# Mutating a nanobody against a single-stranded DNA-binding protein

The target was a single-stranded DNA-binding protein from Gammaproteobacteria: MSRGMNEVRIVGNVGNDPEIKTLDGGQKLVNFSVATSDSWLDKETNERKEVTEWHRITLFGKSAEIAEKYVKKGTLVLIEGQLKTRKYNDNGTERYALGISVPPQGFQILSGGRKAEQSEPPQQS

The starting nanobody, numbered sequentially rather than by an antibody scheme, was: QVQLVESGGGVVQTGDSLMLSCTVSGHTSSIIWNGWFRQTPRKQREFVAAISSRHDITIYGNSVKGRFTVSRDNAKNMVYLRMNSLKPEDTAVYFCAVRLVRFYLVEDSEQYDYWGQGTQVTVSS

A model of the two together, with the target as the first chain:
């Protein structure tokens, strides 16, 4: 049973092709970053300002398989998941990174993905 | 379980605007995406636009981006497609469709569950 609420919703463009990892026990996961940007007119300088935020996305299971097949740099995705801090070792130093862990229903490709390979034309039926 | 009826099609001139409507009835609470597709006799069905049921996330096909706008009025169970700056190549039968199940490819017509009958839009030069 969960306590509290931990929800993240992101629509943005993938920054690099997905990174595939295999965990102990053979489970695959996929990591990629997603960019979101804000822009505004700075009234004091009359200049257009822009800030880009990068979000680290982790997919598991079926979503990881789908991302491996269809996601590339520039793909527009919808992510609905949870903030998750992960610990990792960087040359003997423990470090922490913030990411978004995504359940199966929280991943959708909106546009710009790779096209599926096929042996015959798509059928409408 | 879900019924869709398009309206608003017709014959217009190049450069005109037109608004299509889609009346959605039945088990509308299950809808996660409302989409617009179009078809000419010689081509596969082309993705035009979609809007999500939550948060009104909008996606547009490349050929219509910047010219068409999809919107929704949940109180009236209506989905709209406003088409500006129409061109002869926009001539097609326009279909509204709904998606009830989270799949991974929002632009893929095969992932939409219910479809309207279509409404003809003809753009004269």
């Amino acid at each position: 049973m969960s306590r509290g609420m931990n929800e993240v919703r992101i629509v943005g463009n993938v920054g690099n092709d997905p990174e595939i990892k295999t965990l102990d026990g053979g489970q695959k996961l996929v990591n990629f970053s997603v960019a979101t940007s804000d822009s505004w007119l700075d009234k004091e300088t009359n200049e257009r300002k822009e800030v880009t935020e990068w979000h680290r996305i982790t997919l598991f299971g079926k979503s990881a398989e789908i991302a491996e097949k269809y996601v590339k740099k520039g793909t527009l995705v919808l992510i609905e998941g949870q903030l998750k801090t992960r610990k990792y070792n960087d040359n003997g130093t423990e470090r922490y990174a913030l990411g978004i862990s995504v359940p199966p229903q929280g991943f959708q490709i909106l546009s710009g993905g790779r096209k599926a390979e096929q042996s015959e034309p798509p059928q409408q039926s | 379980q879900v019924q869709l009826v398009e309206s608003g099609g017709g014959v217009v001139q190049t450069g005109d605007s037109l608004m299509l409507s889609c009346t959605v009835s039945g088990h509308t609470s299950s809808i996660i995406w409302n989409g617009w597709f179009r078809q000419t006799p010689r081509k596969q069905r082309e993705f035009v636009a979609a809007i999500s049921s939550r948060h009104d996330i909008t996606i547009y096909g490349n050929s219509v981006k910047g010219r068409f706008t999809v919107s929704r009025d949940n109180a009236k169970n209506m989905v709209y497609l406003r088409m500006n700056s129409l061109k002869p190549e926009d001539t097609a039968v326009y279909f509204c469709a709904v998606r009830l199940v989270r799949f991974y490819l929002v632009e893929d017509s095969e992932q939409y569950d219910y479809w309207g009958q279509g409404t003809q839009v003809t753009v004269s030069s």

All structures and effects on binding were computed, not measured.

(1) With Y104D and S109Q, the binder was expected to bind less tightly than the starting design, which remained the reference. In CDR3, Y104 had rested against target K62, I66 and F107, whereas S109 had no lasting partner. The mutant could not be placed reliably, plausibly because a small, charged aspartate suited that largely nonpolar patch poorly.

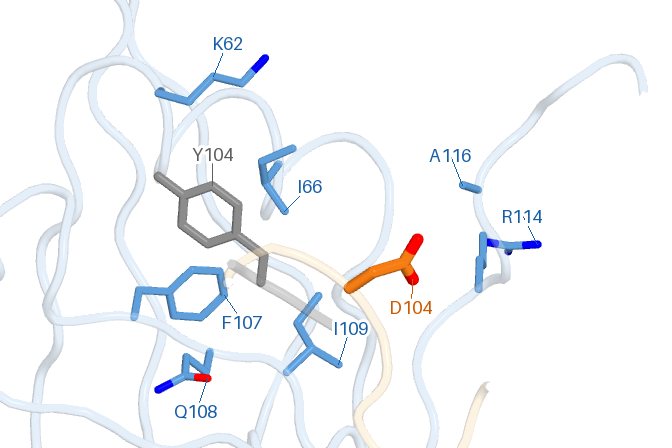
Y104D near target K62, I66 and F107, with the old side chain gray, the new one orange and target residues blue. Throughout, dashed lines are the polar contacts of just the one model drawn; the text counts only contacts that most of the models share.

(2) Owing to Q111R and D113N, the predicted complex strengthened, and this mutant became the reference. Neither CDR3 position had engaged the target, and afterward R111 only grazed target Y70 and A116. However, the binder shifted: F103 gained backbone hydrogen bonds with target Q108 and I109, and Y104 reached target Y70. The benefit seemed indirect and could not be assigned to either mutation.

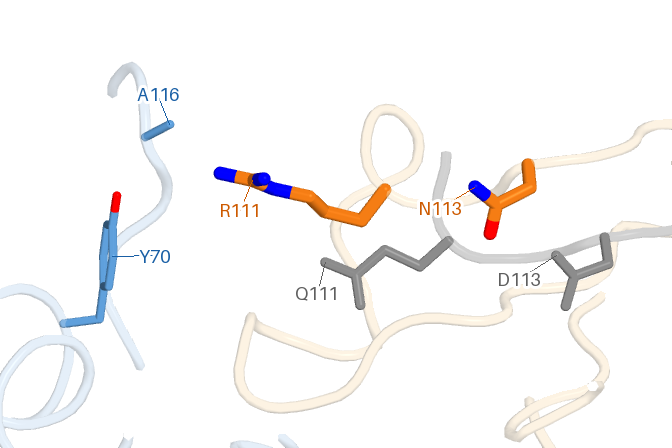
Q111R and D113N, with target Y70 and A116.

(3) Predicted binding after R54K, V101L and Y104D was far worse than that of the reference, with no dependable placement. R54 in CDR2 had formed a salt bridge with target E80, V101 had brushed target Q108, and Y104 had lain against target I66 and Y70. Both mutants carrying Y104D had now fared poorly, though neither isolated it.

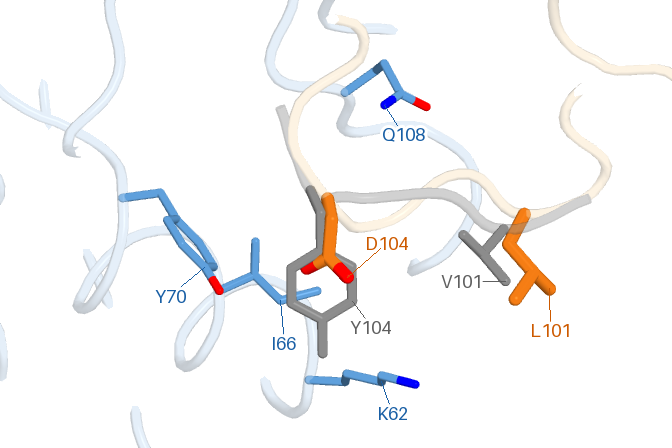
Y104D and V101L, with target K62, I66, Y70 and Q108.

(4) With R54K alone, the binder was expected to bind less tightly. Lysine kept the positive charge but lost the salt bridge to target E80. The binder moved, and W33 and F103 gave up contacts with target Q108. Arginine's longer reach and broad, hydrogen-bonding guanidinium group probably mattered beyond its charge.

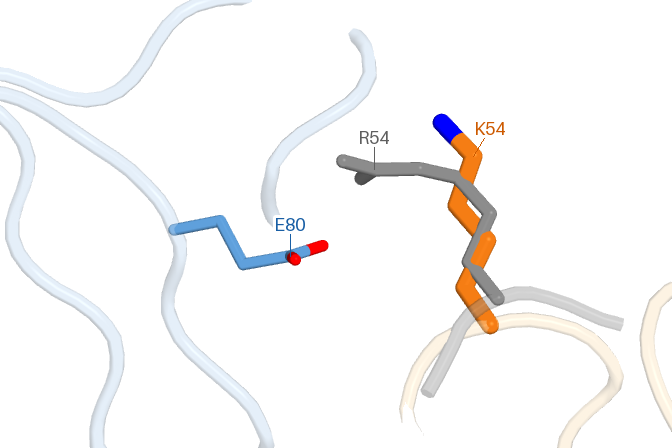
R54K beside target E80.

(5) Owing to H55Y, the modelled complex weakened. This CDR2 histidine had hydrogen-bonded to target R9; tyrosine still leaned on R9 but bonded to target E80 instead. Farther away, F103 and E107 lost hydrogen bonds to target Q108 and S111. In this background, the local exchange apparently came at a cost to CDR3.

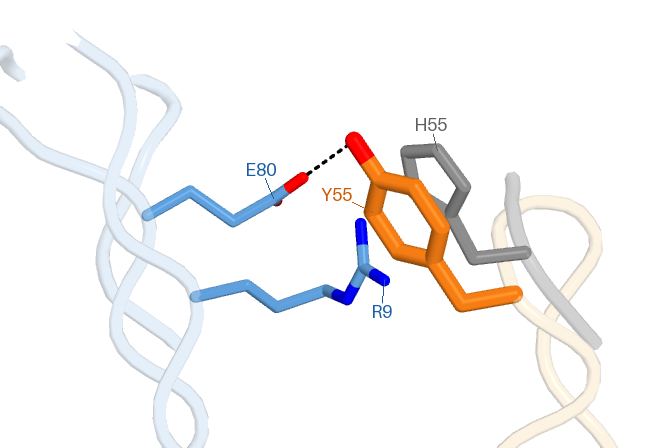
H55Y with target R9 and E80.

(6) Predicted binding after E107H and R111L was far worse than that of the reference, and the binder's position became uncertain. E107 in CDR3 had hydrogen-bonded to target S111, while R111 had been peripheral. Losing the carboxylate, a good partner for a serine hydroxyl, was a likely cause, although R111L may have contributed.

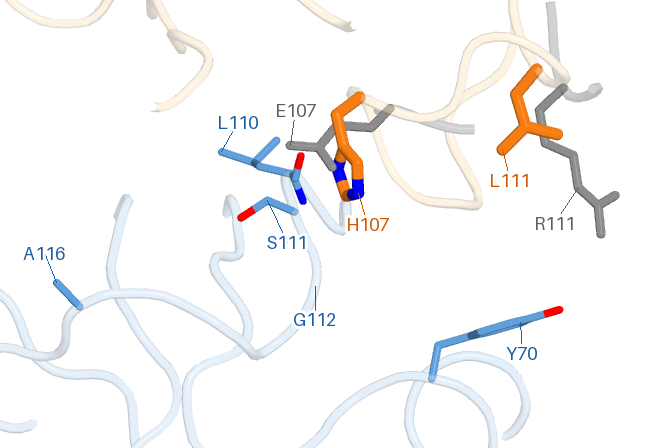
E107H and R111L near target Y70, S111 and A116.

(7) With W33T, H55Q and V106L, the binder was expected to bind far less tightly, and no credible arrangement emerged. W33 in CDR1 and V106 in CDR3 had both contacted target Q108 and L110, and H55 had bonded to target R9. V106 had also paired its backbone with target I109, a strand-like geometry that valine favors more than leucine does. With all three loops altered, the cause remained open.

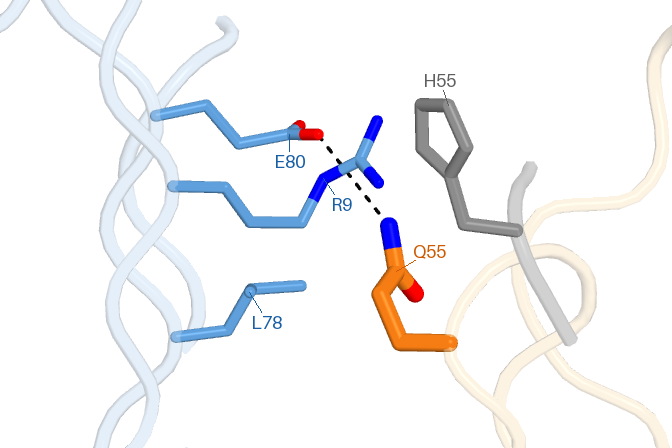
H55Q with target R9, L78 and E80.

(8) Owing to R54Y and F103L, the predicted complex weakened. Tyrosine did not replace arginine's salt bridge to target E80. In CDR3, leucine retained phenylalanine's contacts with target S63, I66 and F107 but not K62 or P104, suggesting that it covered less of the patch. H55 and R102 picked up E80, but E107 left target S111.

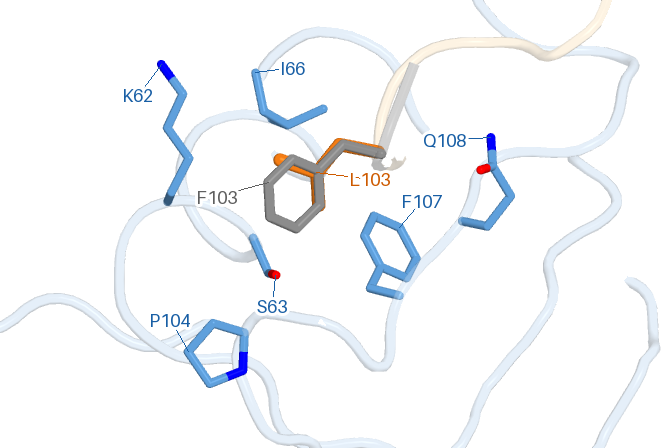
F103L among target K62, S63, I66, P104 and F107.

(9) Predicted binding after I59R, R99H and R111K was far worse than that of the reference, with no trustworthy placement. All three original residues had touched the target only lightly. I59 in CDR2, however, had faced target L76 and L110, where a charged arginine could have been costly to accommodate.

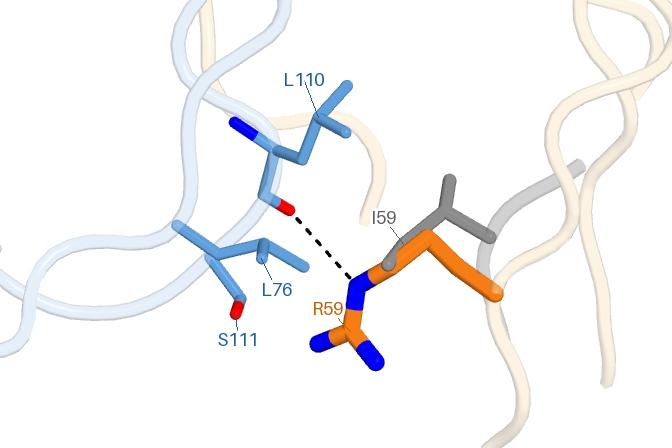
I59R near target L76, L110 and S111.

(10) With E110M, the binder was expected to bind less tightly. Neither side chain at this CDR3 position held a contact with the target, yet F103, Y104 and V106 all lost interactions with target Q108. The glutamate may have supported the loop's shape, but no direct contact explained the result.

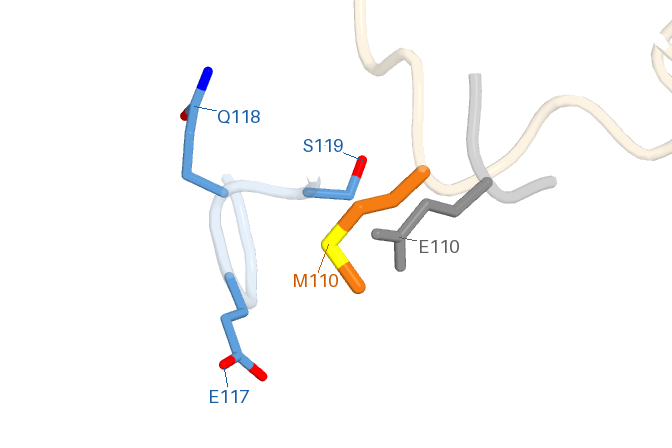
E110M with target E117, Q118 and S119.

(11) Owing to L105A, the modelled complex strengthened, and this mutant became the reference. The CDR3 leucine had pressed against target I109, S111 and K115; alanine merely skimmed target I109 and L110. Meanwhile, V106 gained a backbone hydrogen bond with target L110, and E107 traded its bond to target S111 for one to the backbone of target G112. Removing bulk probably let the loop settle more closely along the strand.

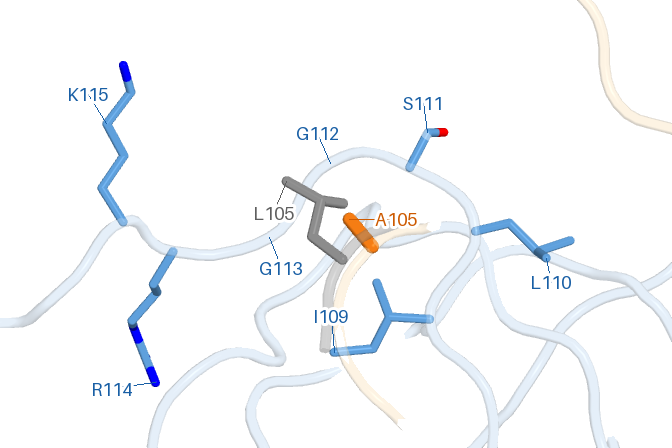
L105A beside target residues I109 to K115.

(12) Predicted binding after W33S, H55Y and R99K was better than that of the reference, so all three were carried forward. Serine surrendered most of tryptophan's contact with target Q108 and L110, and K99 lost arginine's faint touch on Q108. Y55 lay against target R9, L78 and E80, hydrogen-bonding to E80 in place of R9. As the binder shifted, I57 gained target V11 and L110, and I59 gained target L76, although F103 lost its backbone bonds. Since H55Y alone had been unfavorable, its value may have depended on the new setting, perhaps on room freed by W33S.

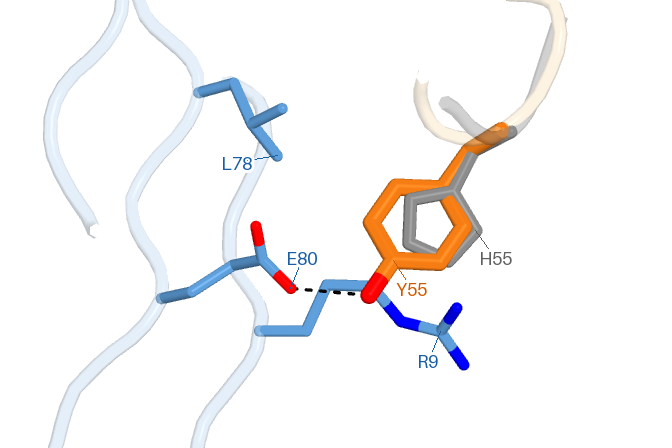
H55Y with target R9, L78 and E80, the old binder laid onto the new pose.

(13) With S30R, the binder was expected to bind about as tightly, and the reference was retained. Neither serine nor arginine at this CDR1 position engaged the target consistently, so the added charge apparently found no use.

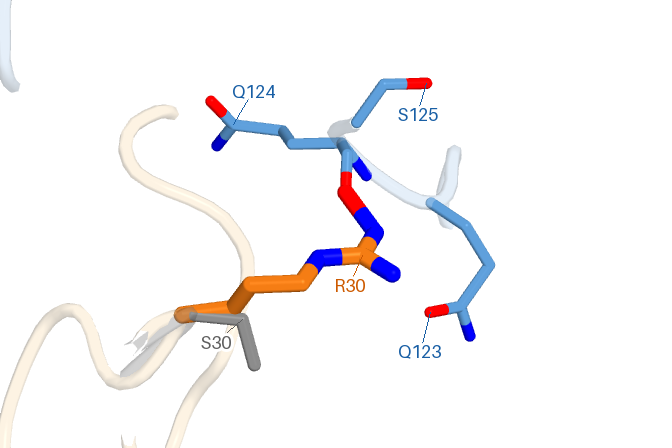
S30R with target Q123, Q124 and S125.

(14) Owing to V101H and E107Y, the predicted complex weakened greatly. H101 lost valine's slight contact with target Q124. In the reference, E107 had bonded to both target S111 and the G112 backbone; tyrosine kept only the latter bond. The binder shifted and I59 also left S111. This again suggested a preference for glutamate at 107, though V101H could have shared responsibility.

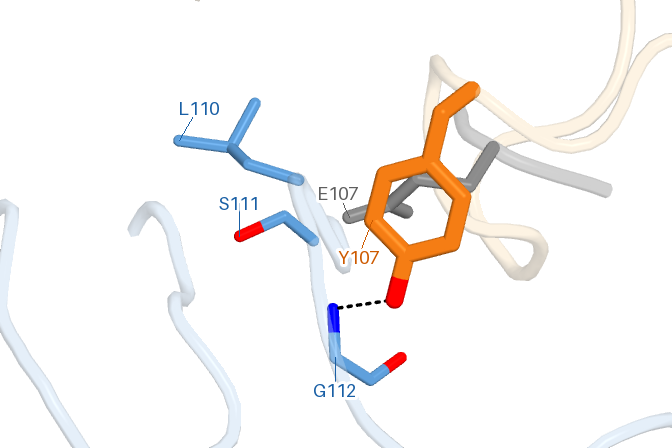
E107Y with target L110, S111 and G112.

(15) Predicted binding after Y55H and Y104I was worse than that of the reference. Histidine preserved tyrosine's contacts with target R9, L78 and E80, including the hydrogen bond. I104, by contrast, lost the ring's contacts with target Y70, A116 and P122 and only brushed target I109. Position 104 was thus the likelier cause, and hydrophobicity alone seemed insufficient there.

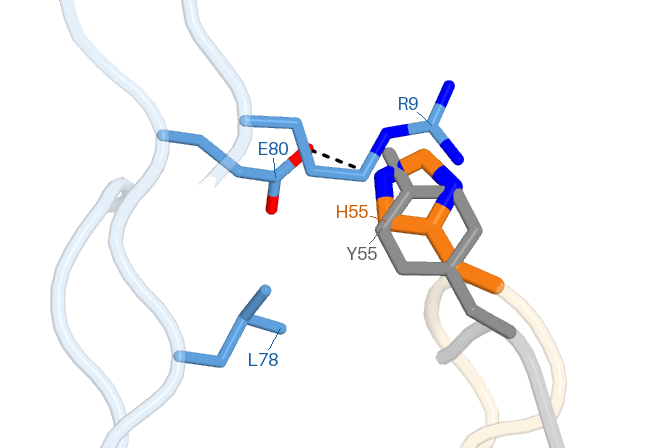
Y55H with target R9, L78 and E80.

(16) With R54Q, F103H and E107D, the binder was expected to bind far less tightly. Glutamine reduced the salt bridge with target E80 to a hydrogen bond. The more polar H103 kept target I66 but lost F107 and P122. Aspartate, one carbon shorter than glutamate, no longer reached target S111 or G112. Each substitution thinned an interaction, but their shares could not be separated.

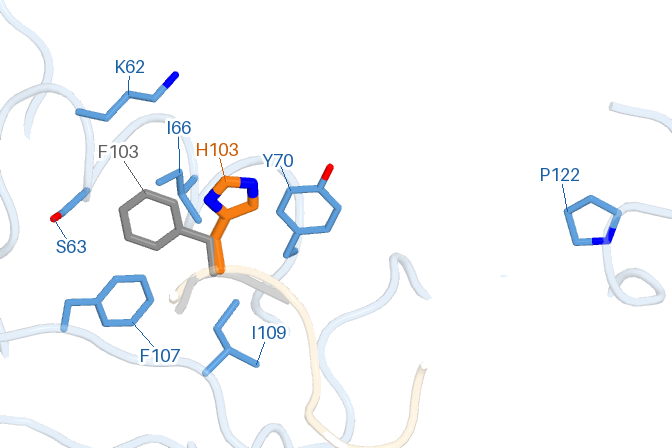
F103H near target I66, F107 and P122.

The best design was mutant 12, which carried W33S, H55Y, R99K, L105A, Q111R and D113N. It had a confidently modelled interface and was predicted to bind far better than the start.

Its sequence was: QVQLVESGGGVVQTGDSLMLSCTVSGHTSSIISNGWFRQTPRKQREFVAAISSRYDITIYGNSVKGRFTVSRDNAKNMVYLRMNSLKPEDTAVYFCAVKLVRFYAVEDSERYNYWGQGTQVTVSS

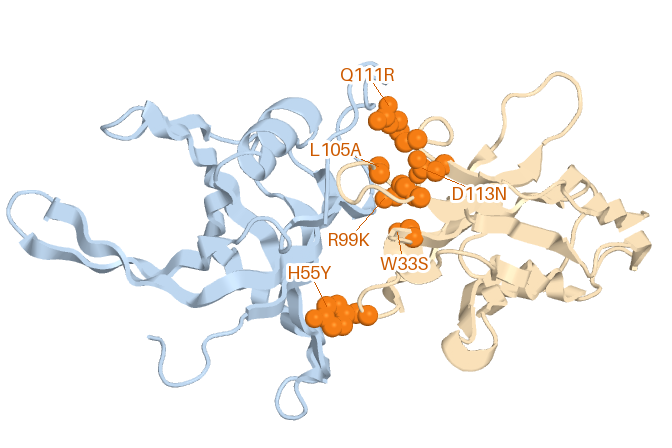
The final complex, with the target pale blue, the binder pale orange and side chains differing from the start as orange spheres.

Overall, the predictions favored a CDR3 running along target F107 to G112, with backbone hydrogen bonds from R102 and V106. They favored a small residue at binder position 105, glutamate at 107 for target S111 and G112, and aromatic rings at 103 and 104 for target I66, Y70 and F107. In CDR2, they favored arginine at 54 for target E80, tyrosine or possibly histidine at 55, and isoleucines at 57 and 59 over target V11, L76, L78 and L110.

The predictions disfavored lysine at binder position 54 and methionine at 110, each tested alone. Charges at 59 or 104 and replacements of F103 or E107 also appeared unfavorable, but were tested only in combinations.